# Shaping a Minibinder Against a DUF433 Protein

The starting design is a 68-residue minibinder that lays two helices, joined by a loop, against the largely helical surface of a DUF433 domain-containing protein.

Target sequence: MAEDLLALVVADPTVGHGQACIRGTRVPVSVVLDCLADGMSDGEIIAEYPSLTVSGIRAAAAYGARLAREDLVPLRTAP

Starting design: SPEEIIRRYEVAKTNFLRVFERQEAGGGDPDDPDADENGFSIKKLAPALASFLRARRRFLRLLAALAQ

Co-folded model of the target and the binder:
Amino acid sequence: MAEDLLALVVADPTVGHGQACIRGTRVPVSVVLDCLADGMSDGEIIAEYPSLTVSGIRAAAAYGARLAREDLVPLRTAP
Amino acid sequence: SPEEIIRRYEVAKTNFLRVFERQEAGGGDPDDPDADENGFSIKKLAPALASFLRARRRFLRLLAALAQ
């Protein structure tokens, strides 16, 4: 479930100045998202970041979807 | 223009969600050689994700500029 995957995304203030990382790694979610946006496969990403798992990569994608859902509040008072 | 930045972000956001949710539901392309056993394809997600991240970065920069 996407909720279980999001449990793999943590923000520890003592790691990377509190930026969101994949649990059990020092890999920021933003780094994984950039890899995904570049079209890297699971195997290619894990070759670059051996501490990642397929579940961690899926968690980064789910986090991206969470950002899209949670950022639906517009900044306008439409005329 | 601010209106175009907002519009592009909304379009990119909607498209990325559509692609992601289709993959999550297991409706991936069976002909995709990079799809996992559930039909989830990272490669199919990449273009929508790239557009979303780019549009979101521009939108957040607009917000920062308006806050000045």

On binder helix 1, Phe16, Leu17 and Phe20 cover the target's alanine-rich stretch from Ala61 to Ala68. On helix 2, Ile42, Leu49 and Leu53 meet a patch formed by target Leu33, Leu36 and Ala37. Binder Glu21, Asp36 and Arg56 form salt bridges with target Arg69, Arg58 and Asp71, respectively.

Every structure and binding effect here comes from calculation rather than experiment. Each step edits the current lead, the best design so far, and is judged against it.

## 1. E21D and L53Q

What happens when E21D shortens an acid on helix 1 and L53Q makes a helix 2 position polar?

Prediction: A large loss of binding is expected. In the lead, binder Glu21 pairs with target Arg69, and binder Leu53 rests against target Leu33. The variant cannot be placed reliably on the target. Aspartate may fall short of the arginine, and glutamine may suit a greasy neighbour poorly, but the effects cannot be separated.

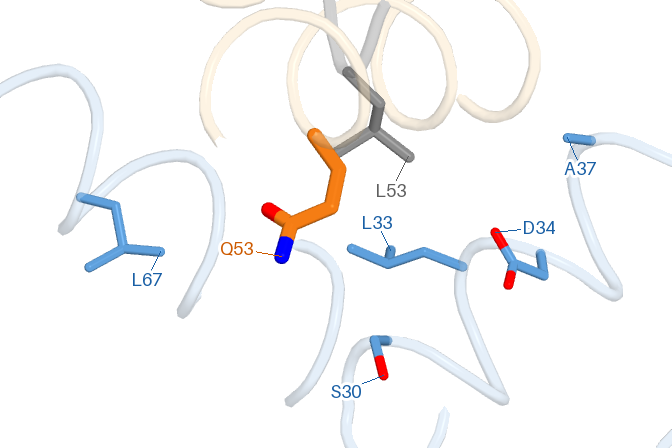
L53Q, with the old side chain in gray, the new one in orange, and target residues including Leu33 and Ala37 in blue. Dashes in these pictures mark polar contacts in a single prediction; a bond that most other predictions lack is treated as absent in the text.

## 2. F20Q, I42E, K43S and A50F

How does the binder take F20Q on helix 1 with I42E, K43S and A50F on helix 2?

Prediction: Computed affinity falls steeply, and no dependable binding mode remains. Binder Phe20 ordinarily covers target Ala61, Ala62 and Ala65, while binder Ile42 and Ala50 meet target Leu36 and Ala37. Polar groups at 20 and 42 could spoil nonpolar packing, and a ring at 50 could crowd it.

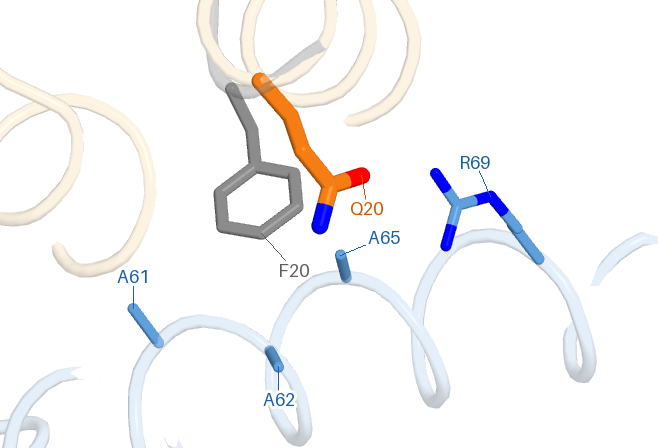
F20Q overlaid on the earlier design's pose, beside target Ala61, Ala62 and Ala65.

## 3. L17M and L49V

What if each helix trades a leucine for another nonpolar residue, through L17M and L49V?

Prediction: Modelled binding is about the same, so neither edit is kept. Binder Val49 still reaches target Leu33, Leu36 and Ala37. Binder Met17 keeps target Arg69 but leaves Ala65 and Ala68, while binder Ile42 picks up target Ser41 and Ile57, perhaps compensating.

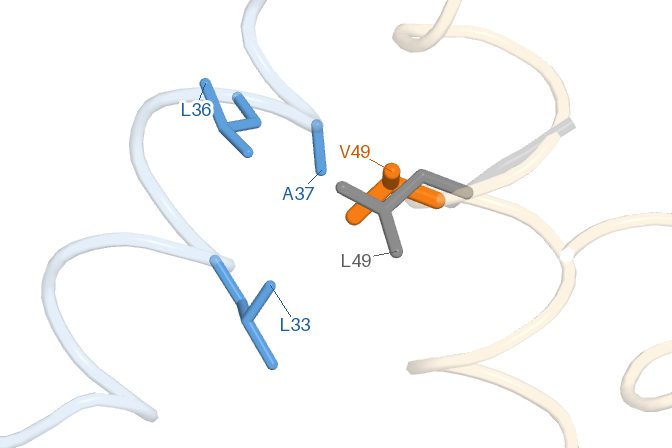
L49V beside target Leu33, Leu36 and Ala37.

## 4. D36I and L49K

Suppose D36I removes a charge from the loop while L49K adds one to helix 2. What follows?

Prediction: The pair is predicted to impair binding severely, leaving the complex uncertain. Isoleucine cannot reproduce binder Asp36's salt bridge to target Arg58, and binder Lys49 would bring a charge to target Leu33 and Leu36. Stripping water from an unpaired charge is costly, though either edit could be responsible.

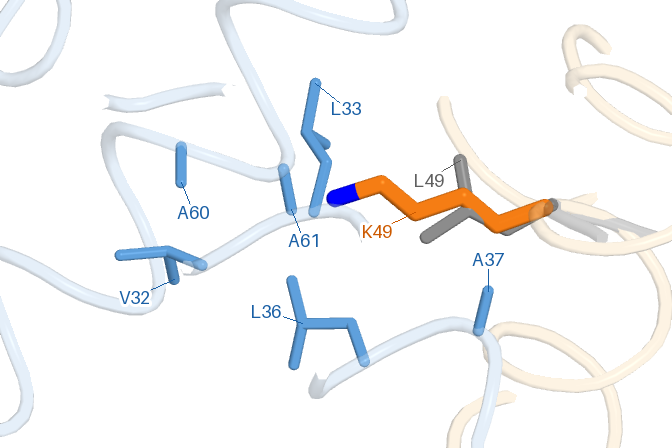
L49K overlaid on the earlier design's pose, with target Leu33, Leu36 and Ala37.

## 5. K13Y, L17K, I42V and L63S

Where do K13Y and L17K on helix 1, joined by I42V and L63S on helix 2, take the design?

Prediction: There is a large predicted loss, with no trustworthy placement. In the lead, binder Lys13 hydrogen-bonds to the backbone of target Asp71, and binder Leu17 covers target Ala65 and Ala68. Losing that bond or putting lysine over the alanines may hurt. The helix 2 edits, one trimming a contact residue and one outside the interface, cannot be cleared either.

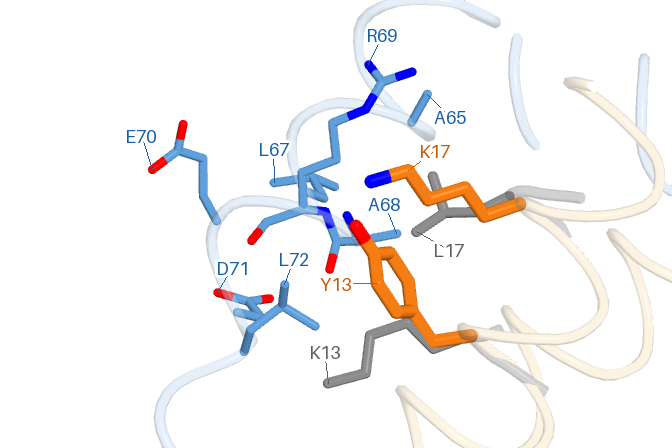
K13Y and L17K overlaid on the earlier design's pose, near target Ala65, Ala68 and Asp71.

## 6. L49A

What does L49A do by itself on helix 2?

Prediction: Computed affinity falls. Binder Leu49 spans target Leu33, Leu36 and Ala37, whereas the alanine variant has no well-defined position. Since valine is tolerated in step 3, this patch seems to need more nonpolar bulk than a lone methyl group supplies.

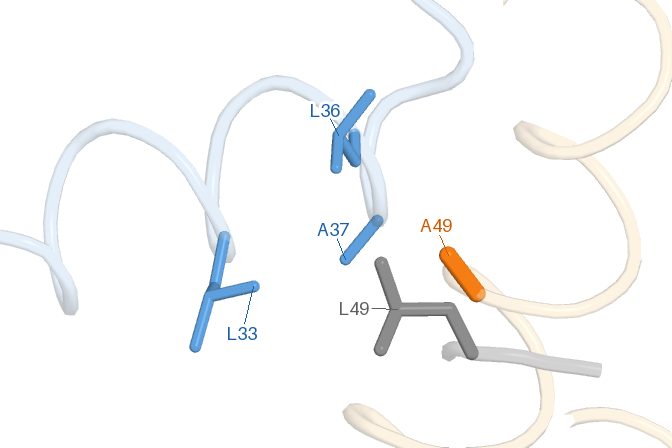
L49A with target Leu33, Leu36 and Ala37.

## 7. I42A and F59Y

And if I42A trims another helix 2 residue, while F59Y adds a hydroxyl farther along?

Prediction: The pair is predicted to improve binding and becomes the current lead. Binder Ile42 presses against target Leu36 and Arg58; its alanine replacement only grazes target Leu36, Met40 and Asp42. Neither ring at binder position 59 engages the target consistently, while binder Glu24 gains a hydrogen bond to the backbone of target Ala2. Isoleucine may fit awkwardly, but the contacts do not settle which edit helps.

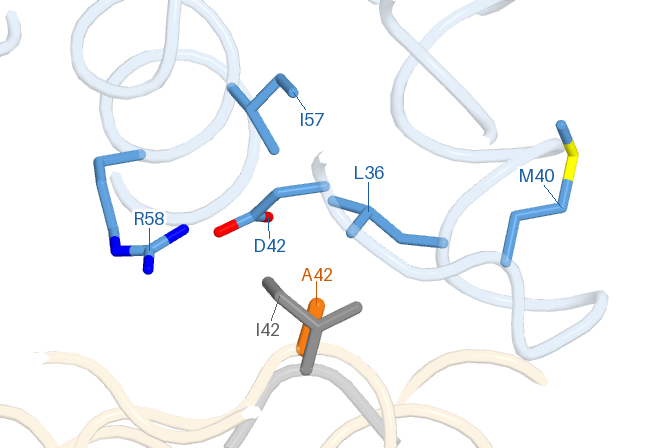
I42A among target Leu36, Met40, Asp42 and Arg58.

## 8. E10Y, L17Q, A50T and R56V

What comes of editing both helices with E10Y, L17Q, A50T and R56V?

Prediction: Modelled affinity drops sharply, and the binder's placement becomes unreliable. Valine cannot make binder Arg56's salt bridge to target Asp71. Binder Gln17 and Thr50 would also bring polar groups to target alanines, Ala65 and Ala37 among them. Several penalties may be adding up.

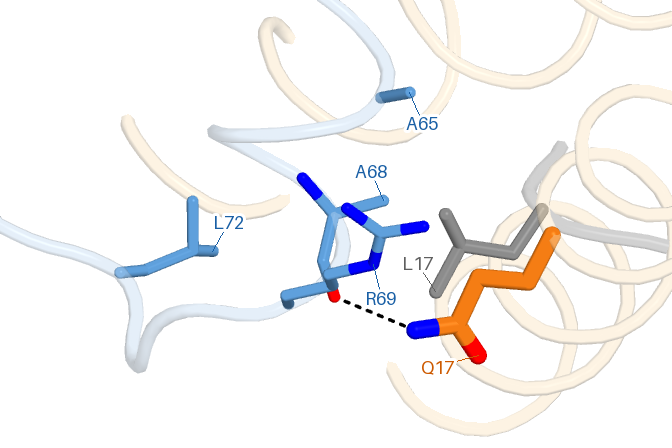
L17Q near target Ala65, Ala68 and Arg69.

## 9. E10Q

Does neutralizing a helix 1 acid with E10Q matter?

Prediction: Expected binding is essentially unchanged, and the lead stays. Binder Glu10 skims target Asp71, and the glutamine skims target Pro74, suggesting a peripheral position. Binder Glu24 loses its bond to target Ala2 without evident cost, so that bond probably does not explain step 7.

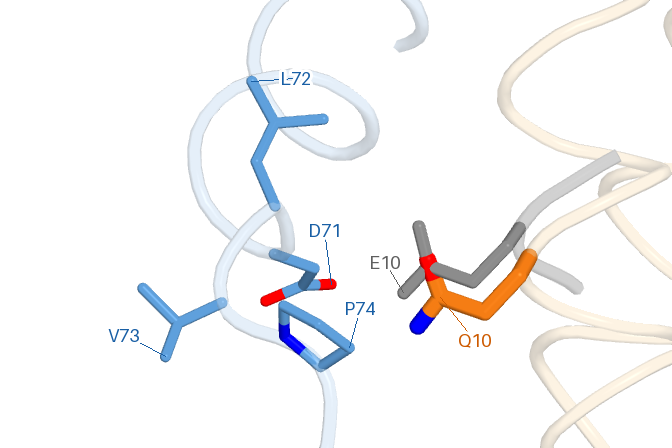
E10Q beside target Asp71 and Pro74.

## 10. F52A

What is the effect of removing a helix 2 ring with F52A?

Prediction: This edit is predicted to impair binding. In the current lead, binder Phe52 lies across target Gly64, Leu67 and Ala68, while alanine makes no lasting contact. The target's glycine and alanine project so little that the binder probably has to supply the bulk.

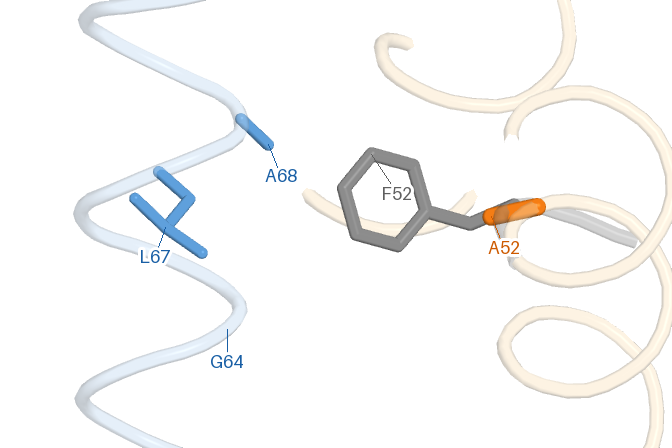
F52A opposite target Gly64, Leu67 and Ala68.

## 11. E10Q and Y59V

How does E10Q fare alongside Y59V, late in helix 2?

Prediction: Computed affinity holds about level, and the pair is set aside. Binder Gln10 stays marginal, but binder Val59 and Tyr9 now meet target Leu72, and binder Ile6 meets target Val73. Extra contact with this tail of the target appears to add little, and tyrosine at 59 seems dispensable.

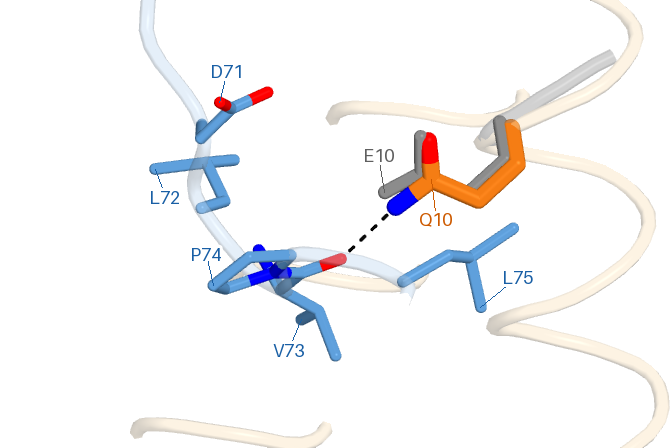
E10Q near target Val73 and Leu75.

## 12. E10F and F52Q

What if E10F gives helix 1 a ring while F52Q takes one from helix 2?

Prediction: The predicted loss is large, with no credible bound arrangement. Binder Glu10 hardly engages the target, whereas binder Phe52 covers target Gly64, Leu67 and Ala68. Step 10 makes the missing ring the likelier cause, although E10F may contribute.

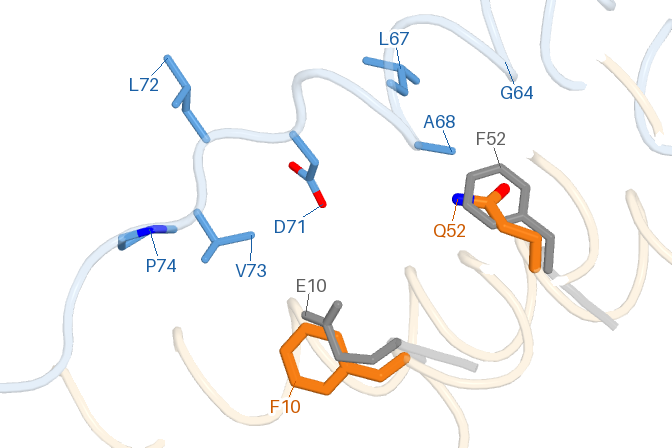
F52Q and E10F with target Gly64, Leu67, Ala68 and Asp71.

## 13. D29E and A42V

What follows from slightly enlarging two side chains, with D29E in the loop and A42V on helix 2?

Prediction: Modelled affinity rises, and both edits are carried forward. Where alanine only brushes the surface, binder Val42 settles against target Leu36 and Ser41. Binder position 29 stays clear of the target, and binder Glu24 loses its bond to target Ala2. Valine's fit is a plausible cause, though it is not tested alone.

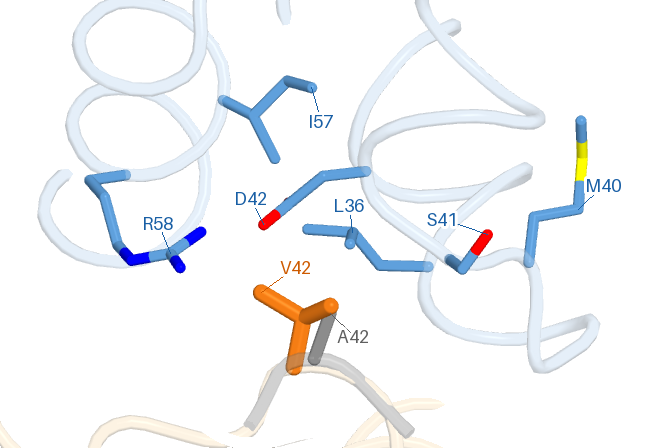
A42V beside target Leu36 and Ser41.

## 14. E10M and V42H

How does the current lead respond to E10M on helix 1 and V42H on helix 2?

Prediction: A loss of binding is expected. Binder His42 keeps target Leu36 but gives up target Ser41, while binder Met10 remains at the fringe. A larger, polar ring may suit this corner less well than compact valine, although methionine's share is unknown.

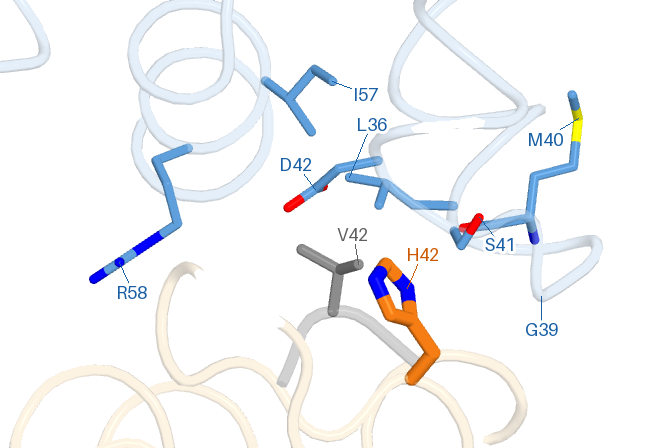
V42H with target Leu36, Ser41 and Arg58.

## 15. E24L

What happens when E24L swaps an acid for leucine late in helix 1?

Prediction: The edit brings a predicted gain and joins the lead. Binder Glu24 by now only grazes target Arg69, whereas leucine nestles against target Ala2. Binder Asp36 and Phe40 add contacts with target Arg58, and binder Tyr9 hydrogen-bonds to target Asp71, although binder Ala46 and Phe52 release target Ala37 and Leu67. Nonpolar contact near the target's N-terminus may seat the binder more favorably.

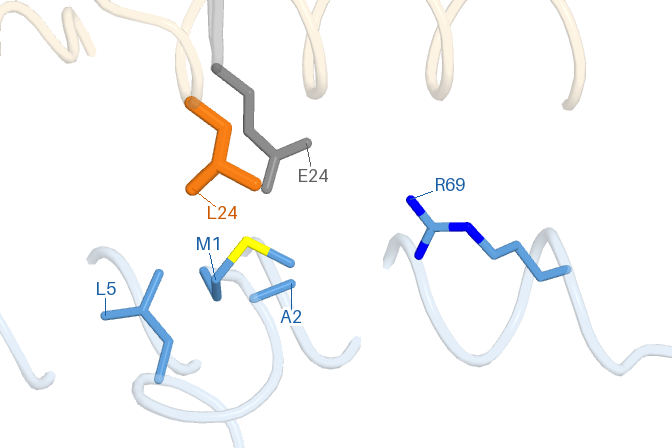
E24L near target Met1, Ala2 and Arg69.

## 16. T14D

Does adding an acid to helix 1 through T14D shift anything?

Prediction: Computed binding scarcely moves, so threonine stays. Neither side chain has a persistent target partner, which probably explains the indifference. Binder Leu24 additionally reaches target Met1, without clear benefit.

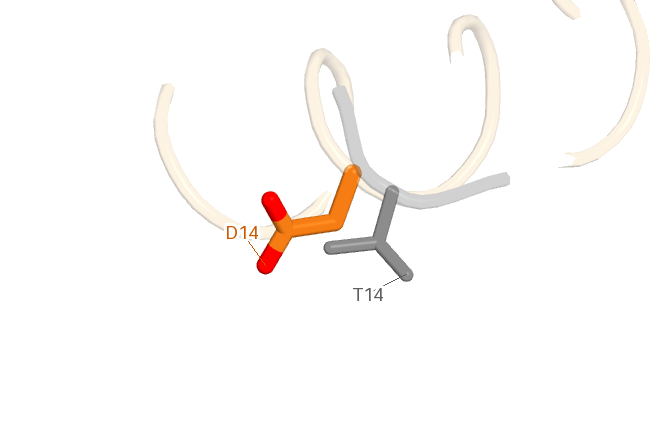
T14D, with no target residue near enough to draw.

## 17. E10Q, V19A, S41D and L45I

What about E10Q and V19A on helix 1, S41D in the loop and L45I on helix 2?

Prediction: Together they are predicted to improve binding, and all are kept. Binder Gln10, Ala19 and Asp41 make no sustained target contact, and binder Ile45 skims target Ala61 just as leucine does. Binder Phe52 regains target Leu67, hinting at an indirect adjustment, but the edited residues' own contacts do not explain the gain.

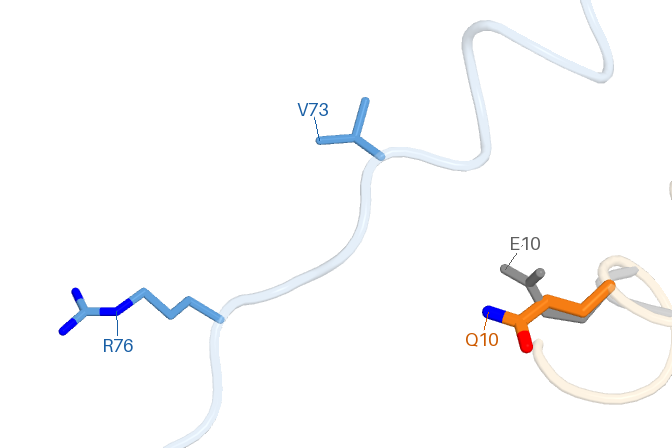
E10Q with target Val73 and Arg76.

## 18. Y9H and E21W

How do Y9H and E21W, both on helix 1, affect the design?

Prediction: Modelled affinity stays much the same, and neither is adopted. Binder His9 preserves tyrosine's hydrogen bond and packing with target Asp71. Binder Trp21 forfeits the salt bridge to target Arg69 and merely brushes target Ala2. That bridge may be dispensable, or offset by new contacts such as binder Tyr59's bond to the backbone of target Leu72.

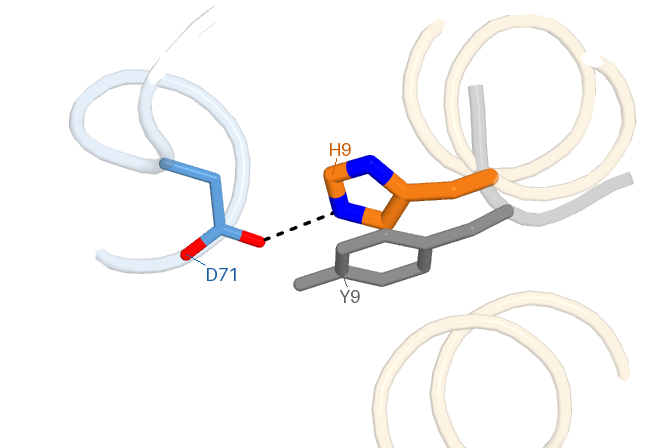
Y9H beside target Asp71.

## What this target wants

The best design comes from step 17 and is predicted to bind far better than the start. It carries E10Q, V19A, E24L, D29E, S41D, I42V, L45I and F59Y.

Final design: SPEEIIRRYQVAKTNFLRAFERQLAGGGEPDDPDADENGFDVKKIAPALASFLRARRRYLRLLAALAQ

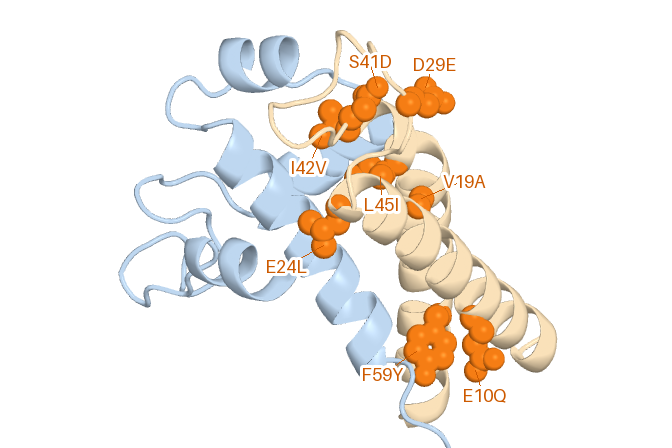
The final complex, with the target pale blue, the binder pale orange and side chains that differ from the start as orange spheres.

The predictions favor substantial nonpolar side chains over two target surfaces. Binder Phe16, Leu17, Phe20 and Phe52 cover the alanine-rich helix, while binder Leu49, Ala50 and Leu53 cover the patch around target Leu33 and Ala37. The cleanest evidence concerns positions 49 and 52, where alanine alone lowers predicted affinity. Nearby, the models prefer leucine to glutamate at binder position 24 and, judging from paired edits, compact valine at 42.

Around this core, the favored design keeps binder Asp36 paired with target Arg58, and binder Tyr9, Lys13 and Arg56 gathered at target Asp71, though none is tested alone. Binder positions 10, 14 and 59 appear to allow some variation. The thing to avoid is polarity or charge in the nonpolar core: every large predicted loss includes such an edit, always in the company of others.